Stepwise mutation of a minibinder against an archaeal DUF309 protein

Target, a DUF309 domain-containing protein from Archaea: MRDEPAPLCGDEPAHFALGRQEFDAGRWWEAHEAWEDAWVAMKARQARPKDILLMQGLIQCAALLYNHRRGTTRGVRTQWAKLQPKLDGYLAAWGVNVLELLELIHPFAMDAEDCTLSQAGLHLPWQGGEEHD

Starting minibinder, 94 residues: HMTREELEARARELVDTIAQSGSPFFMKADELIRVLERLLKRYGAVSEEDVEELAELLDAASDALDDLDASAEEIARKREAAKEKMEEVLEKLN

Here is the predicted structure of the unmutated complex.
């Protein structure tokens, strides 16, 4: 059974949208900071623990790509190991196609030793049927 | 190519951010360890033992945030342990 997160509240959708914008621009540090702002808001309102972990998993995708860009093998491997259980079991979340996101990140995780795979043109996968698609 | 002084300043900035932040810090922690490894490799400014111990403490603090059963007290304790080690490492850079 695929999980579905509760909708984002308050300022969280704006933080999430900014993180998507920064991710699509290849600015991984900025993307993670925007999604941390969403995480902080979710934590403050005591959102469901699984939803908080899901946001953390998305942040860790940006962290993996940042570490890959910097050549930090340990960081690529660590973030991959930690993000997988947070994203496992989701089809979609807040408009993101989570399954496709895992497939997008996987080659970079496997490239942890070399960190040579090009990051050009990476975009956060969106689920069809979103009005913003 | 960052100088020793630039690497030390970056390390201090990251420590301040991690210590003051209420959010996940694992990306900032990864960058801090990377900076300290550069200080070790290029200048011998920190010890390998200190970098390894700090990495373990930062990992433990981060893992506590992932643990659905971890108490607020456990999370705070592990975060404080990492903070104390970060401060110890910065003191040795001076």
């Amino acid at each position: 059974m695929r999980d579905e997160p509760a909708p984002l509240c308050g300022d969280e959708p704006a933080h999430f949208a900014l993180g998507r914008q920064e991710f699509d621009a290849g600015r991984w540090w900025e993307a993670h900071e925007a999604w941390e702002d969403a995480w902080v808001a979710m934590k403050a309102r005591q959102a469901r623990p699984k939803d908080i972990l899901l946001m953390q998993g998305l942040i860790q995708c940006a962290a993996l790509l940042y570490n890959h860009r910097r050549g930090t093998t340990r960081g690529v491997r660590t973030q991959w190991a930690k993000l997988q259980p947070k994203l496992d079991g989701y089809l979609a979340a807040w408009g993101v196609n989570v399954l496709e996101l895992l497939e997008l990140i996987h080659p970079f995780a496997m490239d942890a030793e070399d960190c040579t795979l090009s990051q050009a043109g990476l975009h956060l996968p969106w689920q069809g049927g979103e009005e913003h698609d | 190519h960052m100088t020793r002084e630039e690497l030390e300043a970056r390390a201090r900035e990251l420590v301040d951010t991690i210590a003051q932040s209420g959010s996940p810090f694992f990306m900032k922690a990864d960058e801090l360890i990377r900076v300290l490894e550069r200080l070790l490799k290029r200048y011998g400014a920190v010890s390998e033992e200190d970098v390894e111990e700090l990495a373990e403490l930062l990992d433990a603090a981060s893992d506590a945030l992932d643990d659905l059963d971890a108490s607020a007290e456990e999370i705070a304790r592990k975060r404080e342990a990492a903070k104390e080690k970060m401060e110890e490492v910065l003191e040795k850079l001076n």

The site on the target was mostly helical. Trp28, Trp29, His32 and Tyr66 formed an aromatic patch beside the small side chains of Ala62 and Ala63. The target also presented acidic Glu33 and Glu36, polar Gln56, Gln60, Asn67 and Gln79, basic Arg70, Arg74, Lys82 and Lys86, and nonpolar Trp39, Val40, Pro49 and Leu53.

All structures and binding effects described here were computed, not measured. Each step applied one or two mutations to the template, meaning the best binder design up to that point.

Step 1. Applied to the starting template, glutamine in place of Met27 was predicted to strongly disfavor binding. The methionine, on the binder's second helix, had rested against target Trp29, His32, Ala63 and Tyr66. The mutant could not be placed reliably on the target. Glutamine is close to methionine in size, so the likely problem was burying a polar amide among aromatic rings.

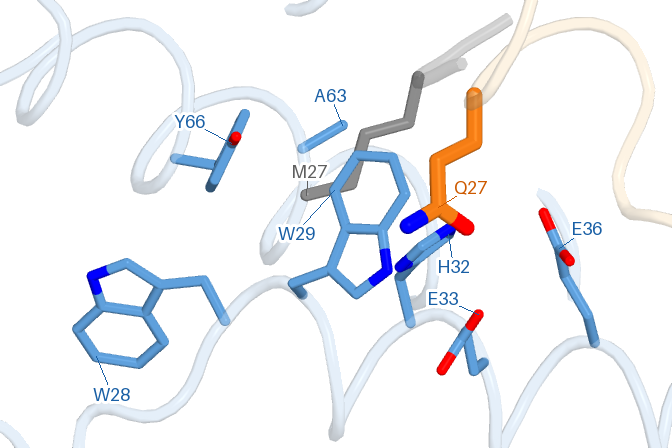
Glutamine (orange) in place of binder Met27 (gray), overlaid on the template's pose, with target residues including Trp29, His32, Ala63 and Tyr66 in blue. Throughout, dashed lines are the polar contacts of just the one model drawn; the text goes by what most predictions agree on, which may be fewer bonds.

Step 2. Isoleucine in place of Met27 was worth a look, because it left predicted binding about where it was. It touched the same target residues as methionine, suggesting that the patch accepted another nonpolar shape. Elsewhere, binder Asp66 gained a salt bridge to target Lys82, while binder Ser23 lost contact with target Glu36. The template kept methionine.

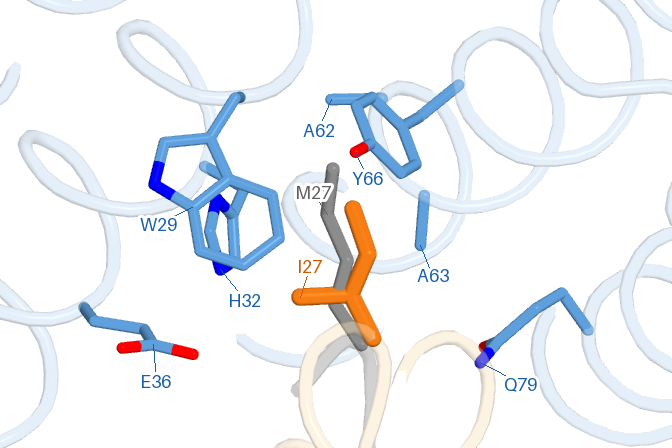
Isoleucine in place of binder Met27, with target Trp29, His32, Ala63 and Tyr66.

Step 3. Arginine in place of Met27 was computed to be highly unfavorable. No dependable model of the complex emerged, and the mutation was dropped. As with glutamine, the probable cost was stripping water from a polar group, this time a charged one, where methionine had met the target's aromatic patch.

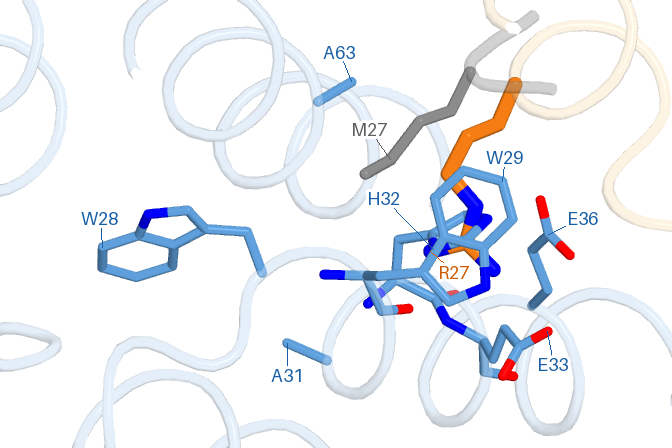
Arginine in place of binder Met27, overlaid on the template's pose, with target Trp28, Trp29, His32 and Ala63.

Step 4. Applied to the template, arginine in place of Glu31 and alanine in place of Leu65 strongly disfavored modelled binding. Binder Glu31 had formed a salt bridge with target Arg70 and leaned on target Tyr66, whereas Leu65, on the binder's third helix, had only grazed target Gln56. The mutant's position was uncertain, and neither mutation was kept. Repulsion between the arginines was a plausible cause, but losing the leucine could also have mattered.

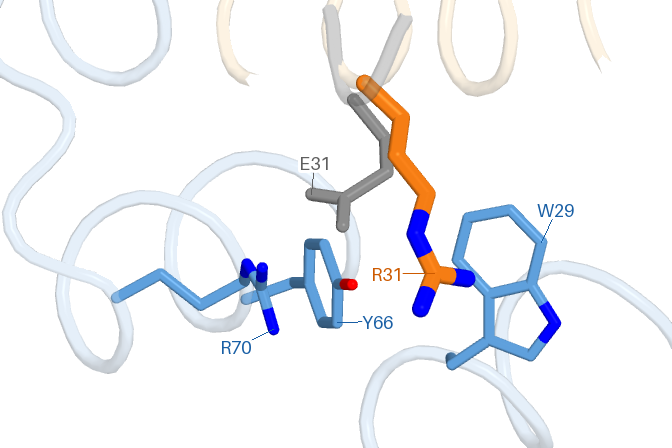
Arginine in place of binder Glu31, with target Trp29, Tyr66 and Arg70.

Step 5. Tyrosine in place of Phe26 was worth a look, because it greatly improved predicted binding. The phenylalanine, on the second helix, had lain against target Gln56, Ile59, Gln60 and Ala63. Tyrosine gave up Ile59 and Ala63, stayed against both glutamines and hydrogen-bonded to Gln56. A ring with a hydroxyl probably suited this partly polar surface better. Binder Leu14 also reached target Trp29 and binder Met27 reached target Ala62, while binder Ser23 lost its hydrogen bond to target Glu36. This design became the template.

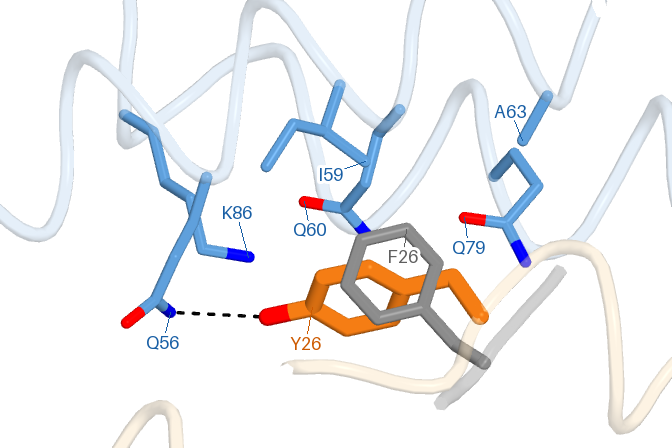
Tyrosine in place of binder Phe26, with target Gln56, Ile59, Gln60 and Ala63.

Step 6. Glutamate in place of Asp69 had essentially no computed effect. Neither side chain made lasting contact with the target from this binder loop, so lengthening the acid presumably had little to act on. The template kept aspartate.

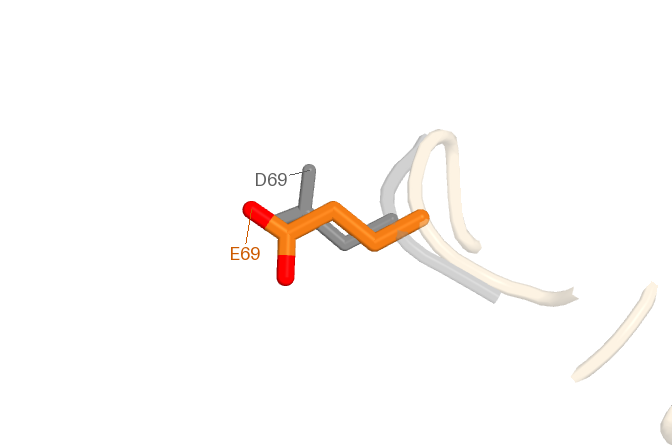
Glutamate in place of binder Asp69, with no target residue near enough to be drawn.

Step 7. Applied to the template, tryptophan in place of Pro24 and leucine in place of Tyr26 were predicted to disfavor binding heavily. The proline, in the loop before the second helix, had sat against target Trp39, and the tyrosine had engaged target Gln56 and Gln60. The mutant gave no trustworthy bound structure and was discarded. Crowding in the loop, loss of proline's rigidity or loss of the tyrosine's ring and hydroxyl could each have been responsible.

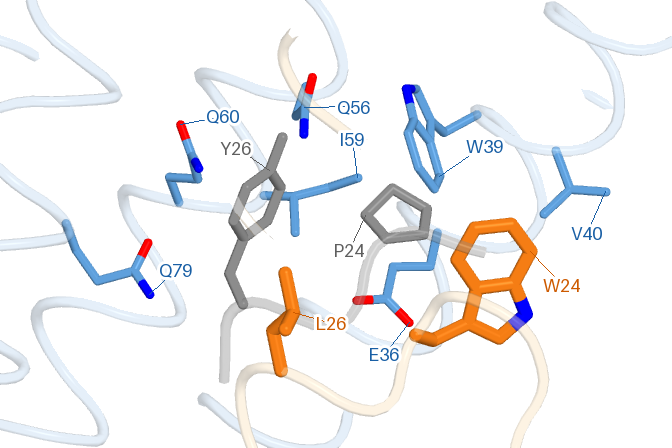
Tryptophan in place of binder Pro24 and leucine in place of binder Tyr26, with target Trp39, Val40, Gln56 and Gln60.

Step 8. Arginine in place of Met27, now on the template carrying Tyr26, was worth a second look, because it again severely impaired predicted binding. Here the methionine had contacted target Trp28 and Ala62 as well as Trp29, His32, Ala63 and Tyr66. Once more the mutant could not be positioned with confidence, suggesting that the patch still would not take a charge. Methionine stayed.

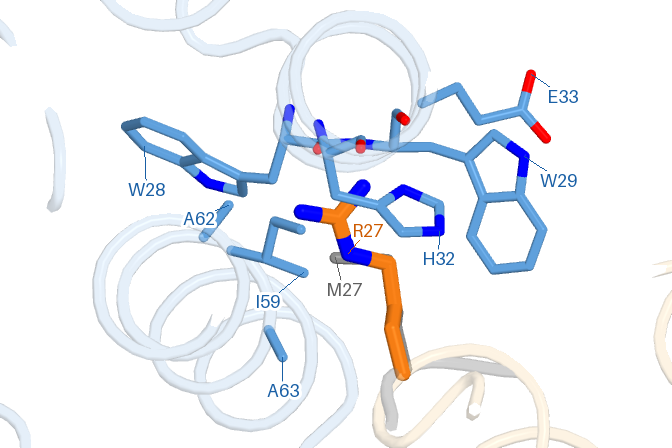
Arginine in place of binder Met27, overlaid on the template's pose, with target Trp28, Trp29, His32, Ala62 and Ala63.

Step 9. Tryptophan in place of Lys28, with isoleucine in place of Leu68, was computed to be unfavorable. The lysine, on the second helix, had lain along target Trp29, hydrogen-bonded to His32 and formed a salt bridge with Glu36. Tryptophan touched target Trp29, His32 and Glu33 and hydrogen-bonded to His32 and Glu36, but had no charge to offer. In its loop, the isoleucine met target Pro49 and Leu53 just as leucine had. Among other shifts, binder Tyr26 lost its hydrogen bond to target Gln56, and binder Glu31 gained one to target Tyr66. The missing salt bridge was a reasonable suspect, though the mutations were not separated. Neither was kept.

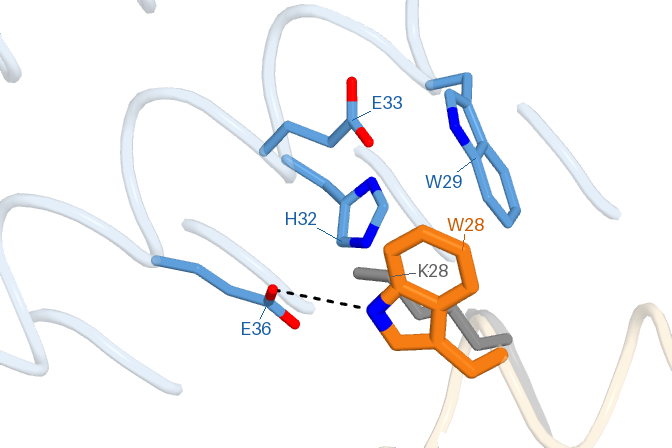
Tryptophan in place of binder Lys28, with target Trp29, His32, Glu33 and Glu36.

Step 10. Applied to the template, aspartate in place of Lys28 strongly disfavored predicted binding. Aspartate still touched target Trp29, but it lost the hydrogen bond to His32 and set a negative charge near Glu36. Turning an attraction into a repulsion probably outweighed the gains elsewhere, which included a hydrogen bond from binder Ser62 to target Lys82. Lysine stayed.

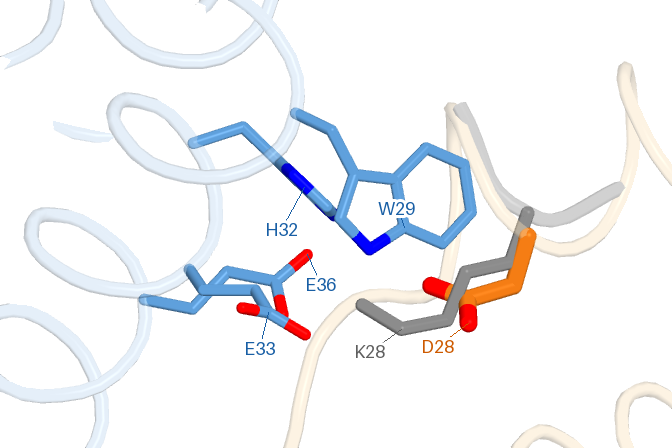
Aspartate in place of binder Lys28, with target Trp29, His32, Glu33 and Glu36.

Step 11. Tryptophan in place of Leu14, with aspartate in place of Glu37, was worth a look, because the pair greatly impaired modelled binding. Position 14, on the binder's first helix, touched target Trp29 before and after, and binder position 37 had no persistent target contact in either form. However, binder Met27 lost target Trp28 and Ala62, and binder Lys28 lost its hydrogen bond to target His32. The bulky ring may have displaced these residues, or aspartate, a poorer helix former, may have unsettled the second helix. Both mutations were dropped.

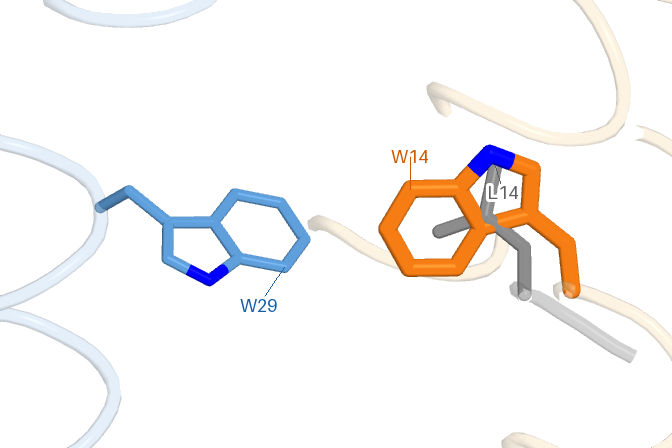
Tryptophan in place of binder Leu14, with target Trp29.

Step 12. Phenylalanine in place of Asp30, with histidine in place of Glu31, was predicted to be highly unfavorable. From the second helix, the aspartate had hydrogen-bonded to target Asn67 and Gln79, and the glutamate had paired with target Arg70. The mutant had no reliable placement and was set aside. Removing both acids likely dismantled these polar links, but the share of each was unknown.

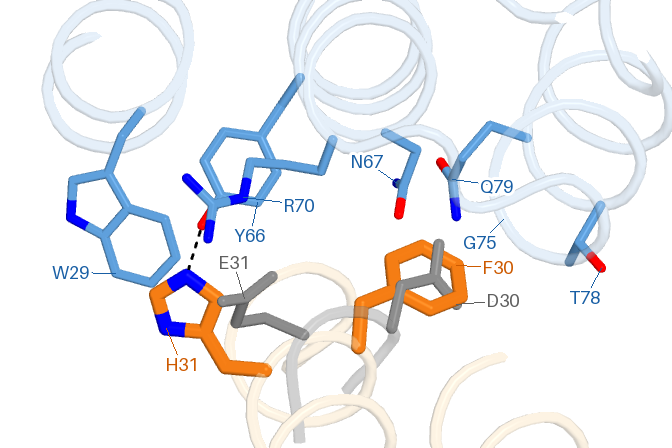
Phenylalanine in place of binder Asp30 and histidine in place of binder Glu31, with target Tyr66, Asn67, Arg70 and Gln79.

Step 13. Applied to the template, aspartate in place of Glu31 disfavored computed binding. The shorter acid retained both the salt bridge to target Arg70 and the contact with target Tyr66, and the only loss was between binder Leu14 and target Trp29. The contacts did not clearly explain the result. The template kept glutamate.

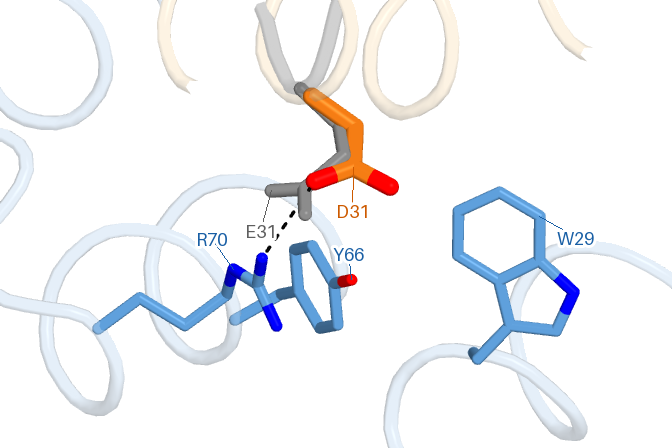
Aspartate in place of binder Glu31, with target Trp29, Tyr66 and Arg70.

Step 14. Leucine in place of Lys28 was worth a look, because it sharply impaired predicted binding. Leucine stayed against target Trp29 but could bond to neither His32 nor Glu36, and binder Leu14, Tyr26 and Met27 each lost some packing. Since leucine brought no repelling charge, the result suggested that lysine's polar interactions were valuable in themselves. The template was unchanged.

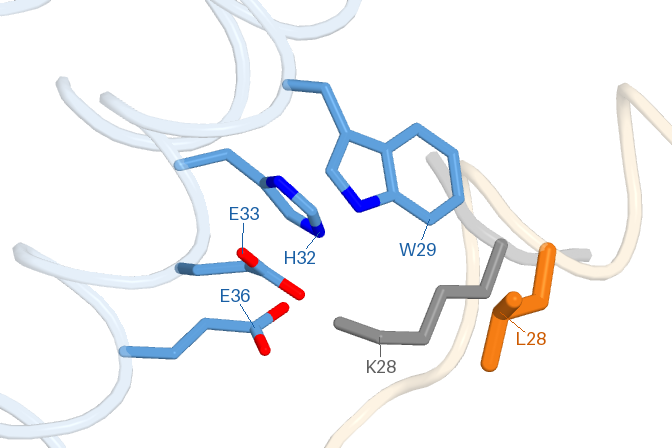
Leucine in place of binder Lys28, with target Trp29, His32, Glu33 and Glu36.

Step 15. Tyrosine in place of Ser23 was computed to be unfavorable. The loop serine had touched target Glu36, and tyrosine kept that contact while also reaching target Val40. The contacts alone did not account for the decline, though a large ring may have been awkward in this loop. Serine stayed.

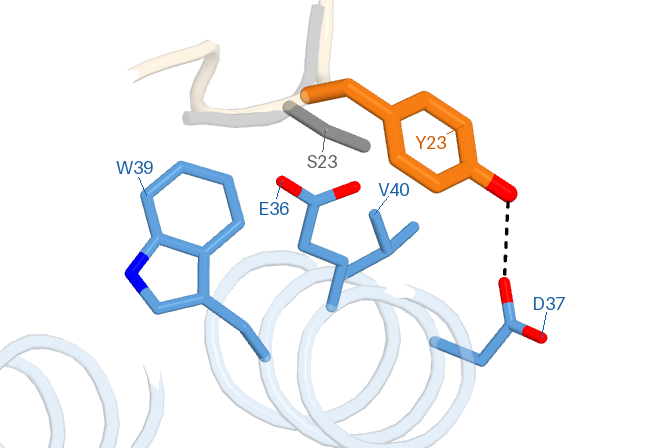
Tyrosine in place of binder Ser23, with target Glu36, Asp37, Trp39 and Val40.

Step 16. Applied to the template, glutamine in place of Gly22 and tyrosine in place of Arg34 favored predicted binding. Binder loop position 22 only brushed target Trp39 with either residue. On the second helix, binder Arg34 had held its positive charge close to target Arg70, whereas tyrosine lay against that arginine and hydrogen-bonded to it. Binder Glu31 also gained a hydrogen bond to target Tyr66. Relief of repulsion was a plausible explanation, but neither mutation was tested alone. Both entered the template.

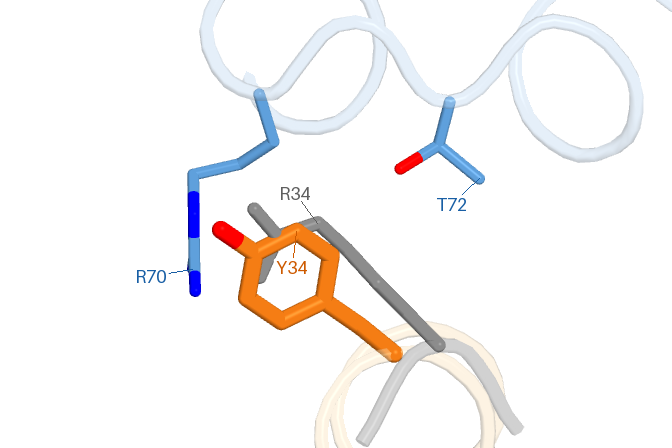
Tyrosine in place of binder Arg34, with target Arg70 and Thr72.

Step 17. Phenylalanine in place of Met27 was worth a look, because it improved modelled binding. The ring met the same target residues as methionine: Trp28, Trp29, His32, Ala62, Ala63 and Tyr66. A larger, stiffer aromatic group probably fitted this patch more closely. In the binder's loop, Gln22, Ser23 and Pro24 gained contacts with target Val40, Trp39 and Gln56, respectively. Binder Tyr26 and Tyr34 lost their hydrogen bonds to target Gln56 and Arg70, so those bonds appeared dispensable here, and binder Glu31 stopped leaning on target Tyr66. The mutation was carried forward.

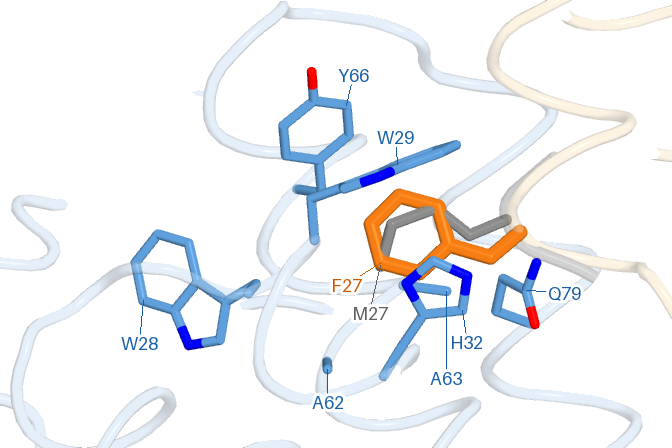
Phenylalanine in place of binder Met27, with target Trp28, Trp29, His32, Ala62, Ala63 and Tyr66.

Step 18. Glutamine in place of Pro24 was predicted to be highly unfavorable. The proline had nestled against target Trp39 and Gln56, and without it no convincing complex was obtained. Its ring probably both shaped the loop and offered a compact nonpolar face to the target's tryptophan, a reading also consistent with step 7. Proline stayed.

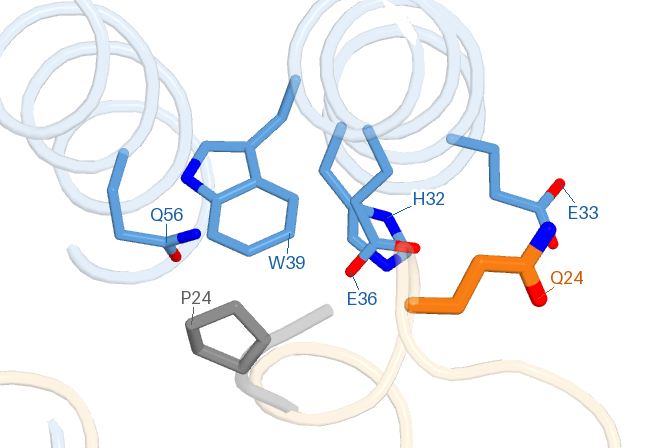
Glutamine in place of binder Pro24, overlaid on the template's pose, with target Glu36, Trp39 and Gln56.

The best design overall came from step 17. It carried glutamine in place of Gly22, tyrosine in place of Phe26, phenylalanine in place of Met27 and tyrosine in place of Arg34. Its predicted binding was far better than that of the starting design, and its interface was modelled with confidence.

Final minibinder: HMTREELEARARELVDTIAQSQSPFYFKADELIYVLERLLKRYGAVSEEDVEELAELLDAASDALDDLDASAEEIARKREAAKEKMEEVLEKLN

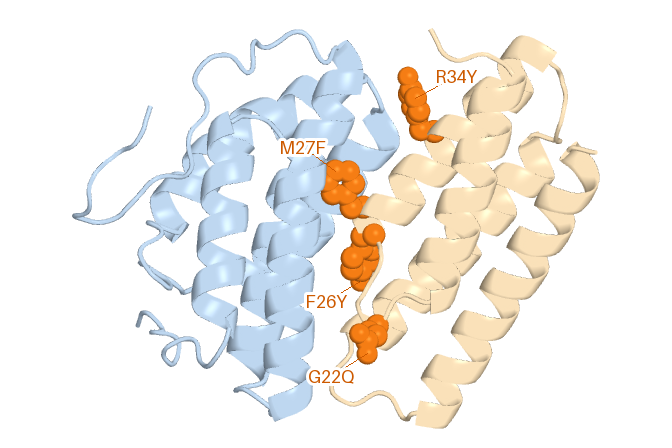
The whole final complex, with the target in pale blue, the binder in pale orange and the side chains that differ from the start as orange spheres.

The predictions favored an interface carried by the binder's second helix and the loop before it. Binder position 27 called for a nonpolar side chain against the target's aromatic patch, with phenylalanine ahead of methionine and isoleucine about level with methionine. Tyrosine at binder position 26, facing target Gln56 and Gln60, gave the largest predicted gain. Binder position 28 did best with lysine, which combined packing on target Trp29 with bonds to His32 and Glu36, and binder position 24 did best with proline against target Trp39.

Around target Arg70, the predictions favored binder Glu31 over a shorter acid. They also supported binder Asp30 and Tyr34, the latter together with Gln22, though only through paired mutations. In the final model, binder Asp59 and Asp63 paired with target Lys82, binder Asp66 paired with target Lys86, and binder Leu14 and Leu68 supplied nonpolar contacts, but none of these was tested alone.

The single mutations that the predictions argued against were glutamine or arginine at binder position 27, aspartate or leucine at 28, glutamine at 24, tyrosine at 23 and aspartate at 31. Pairs that put tryptophan at 14, 24 or 28, or removed the acid at 31, also fared worse. Overall, the models favored matching the local charge and polarity of the target over simply adding bulk.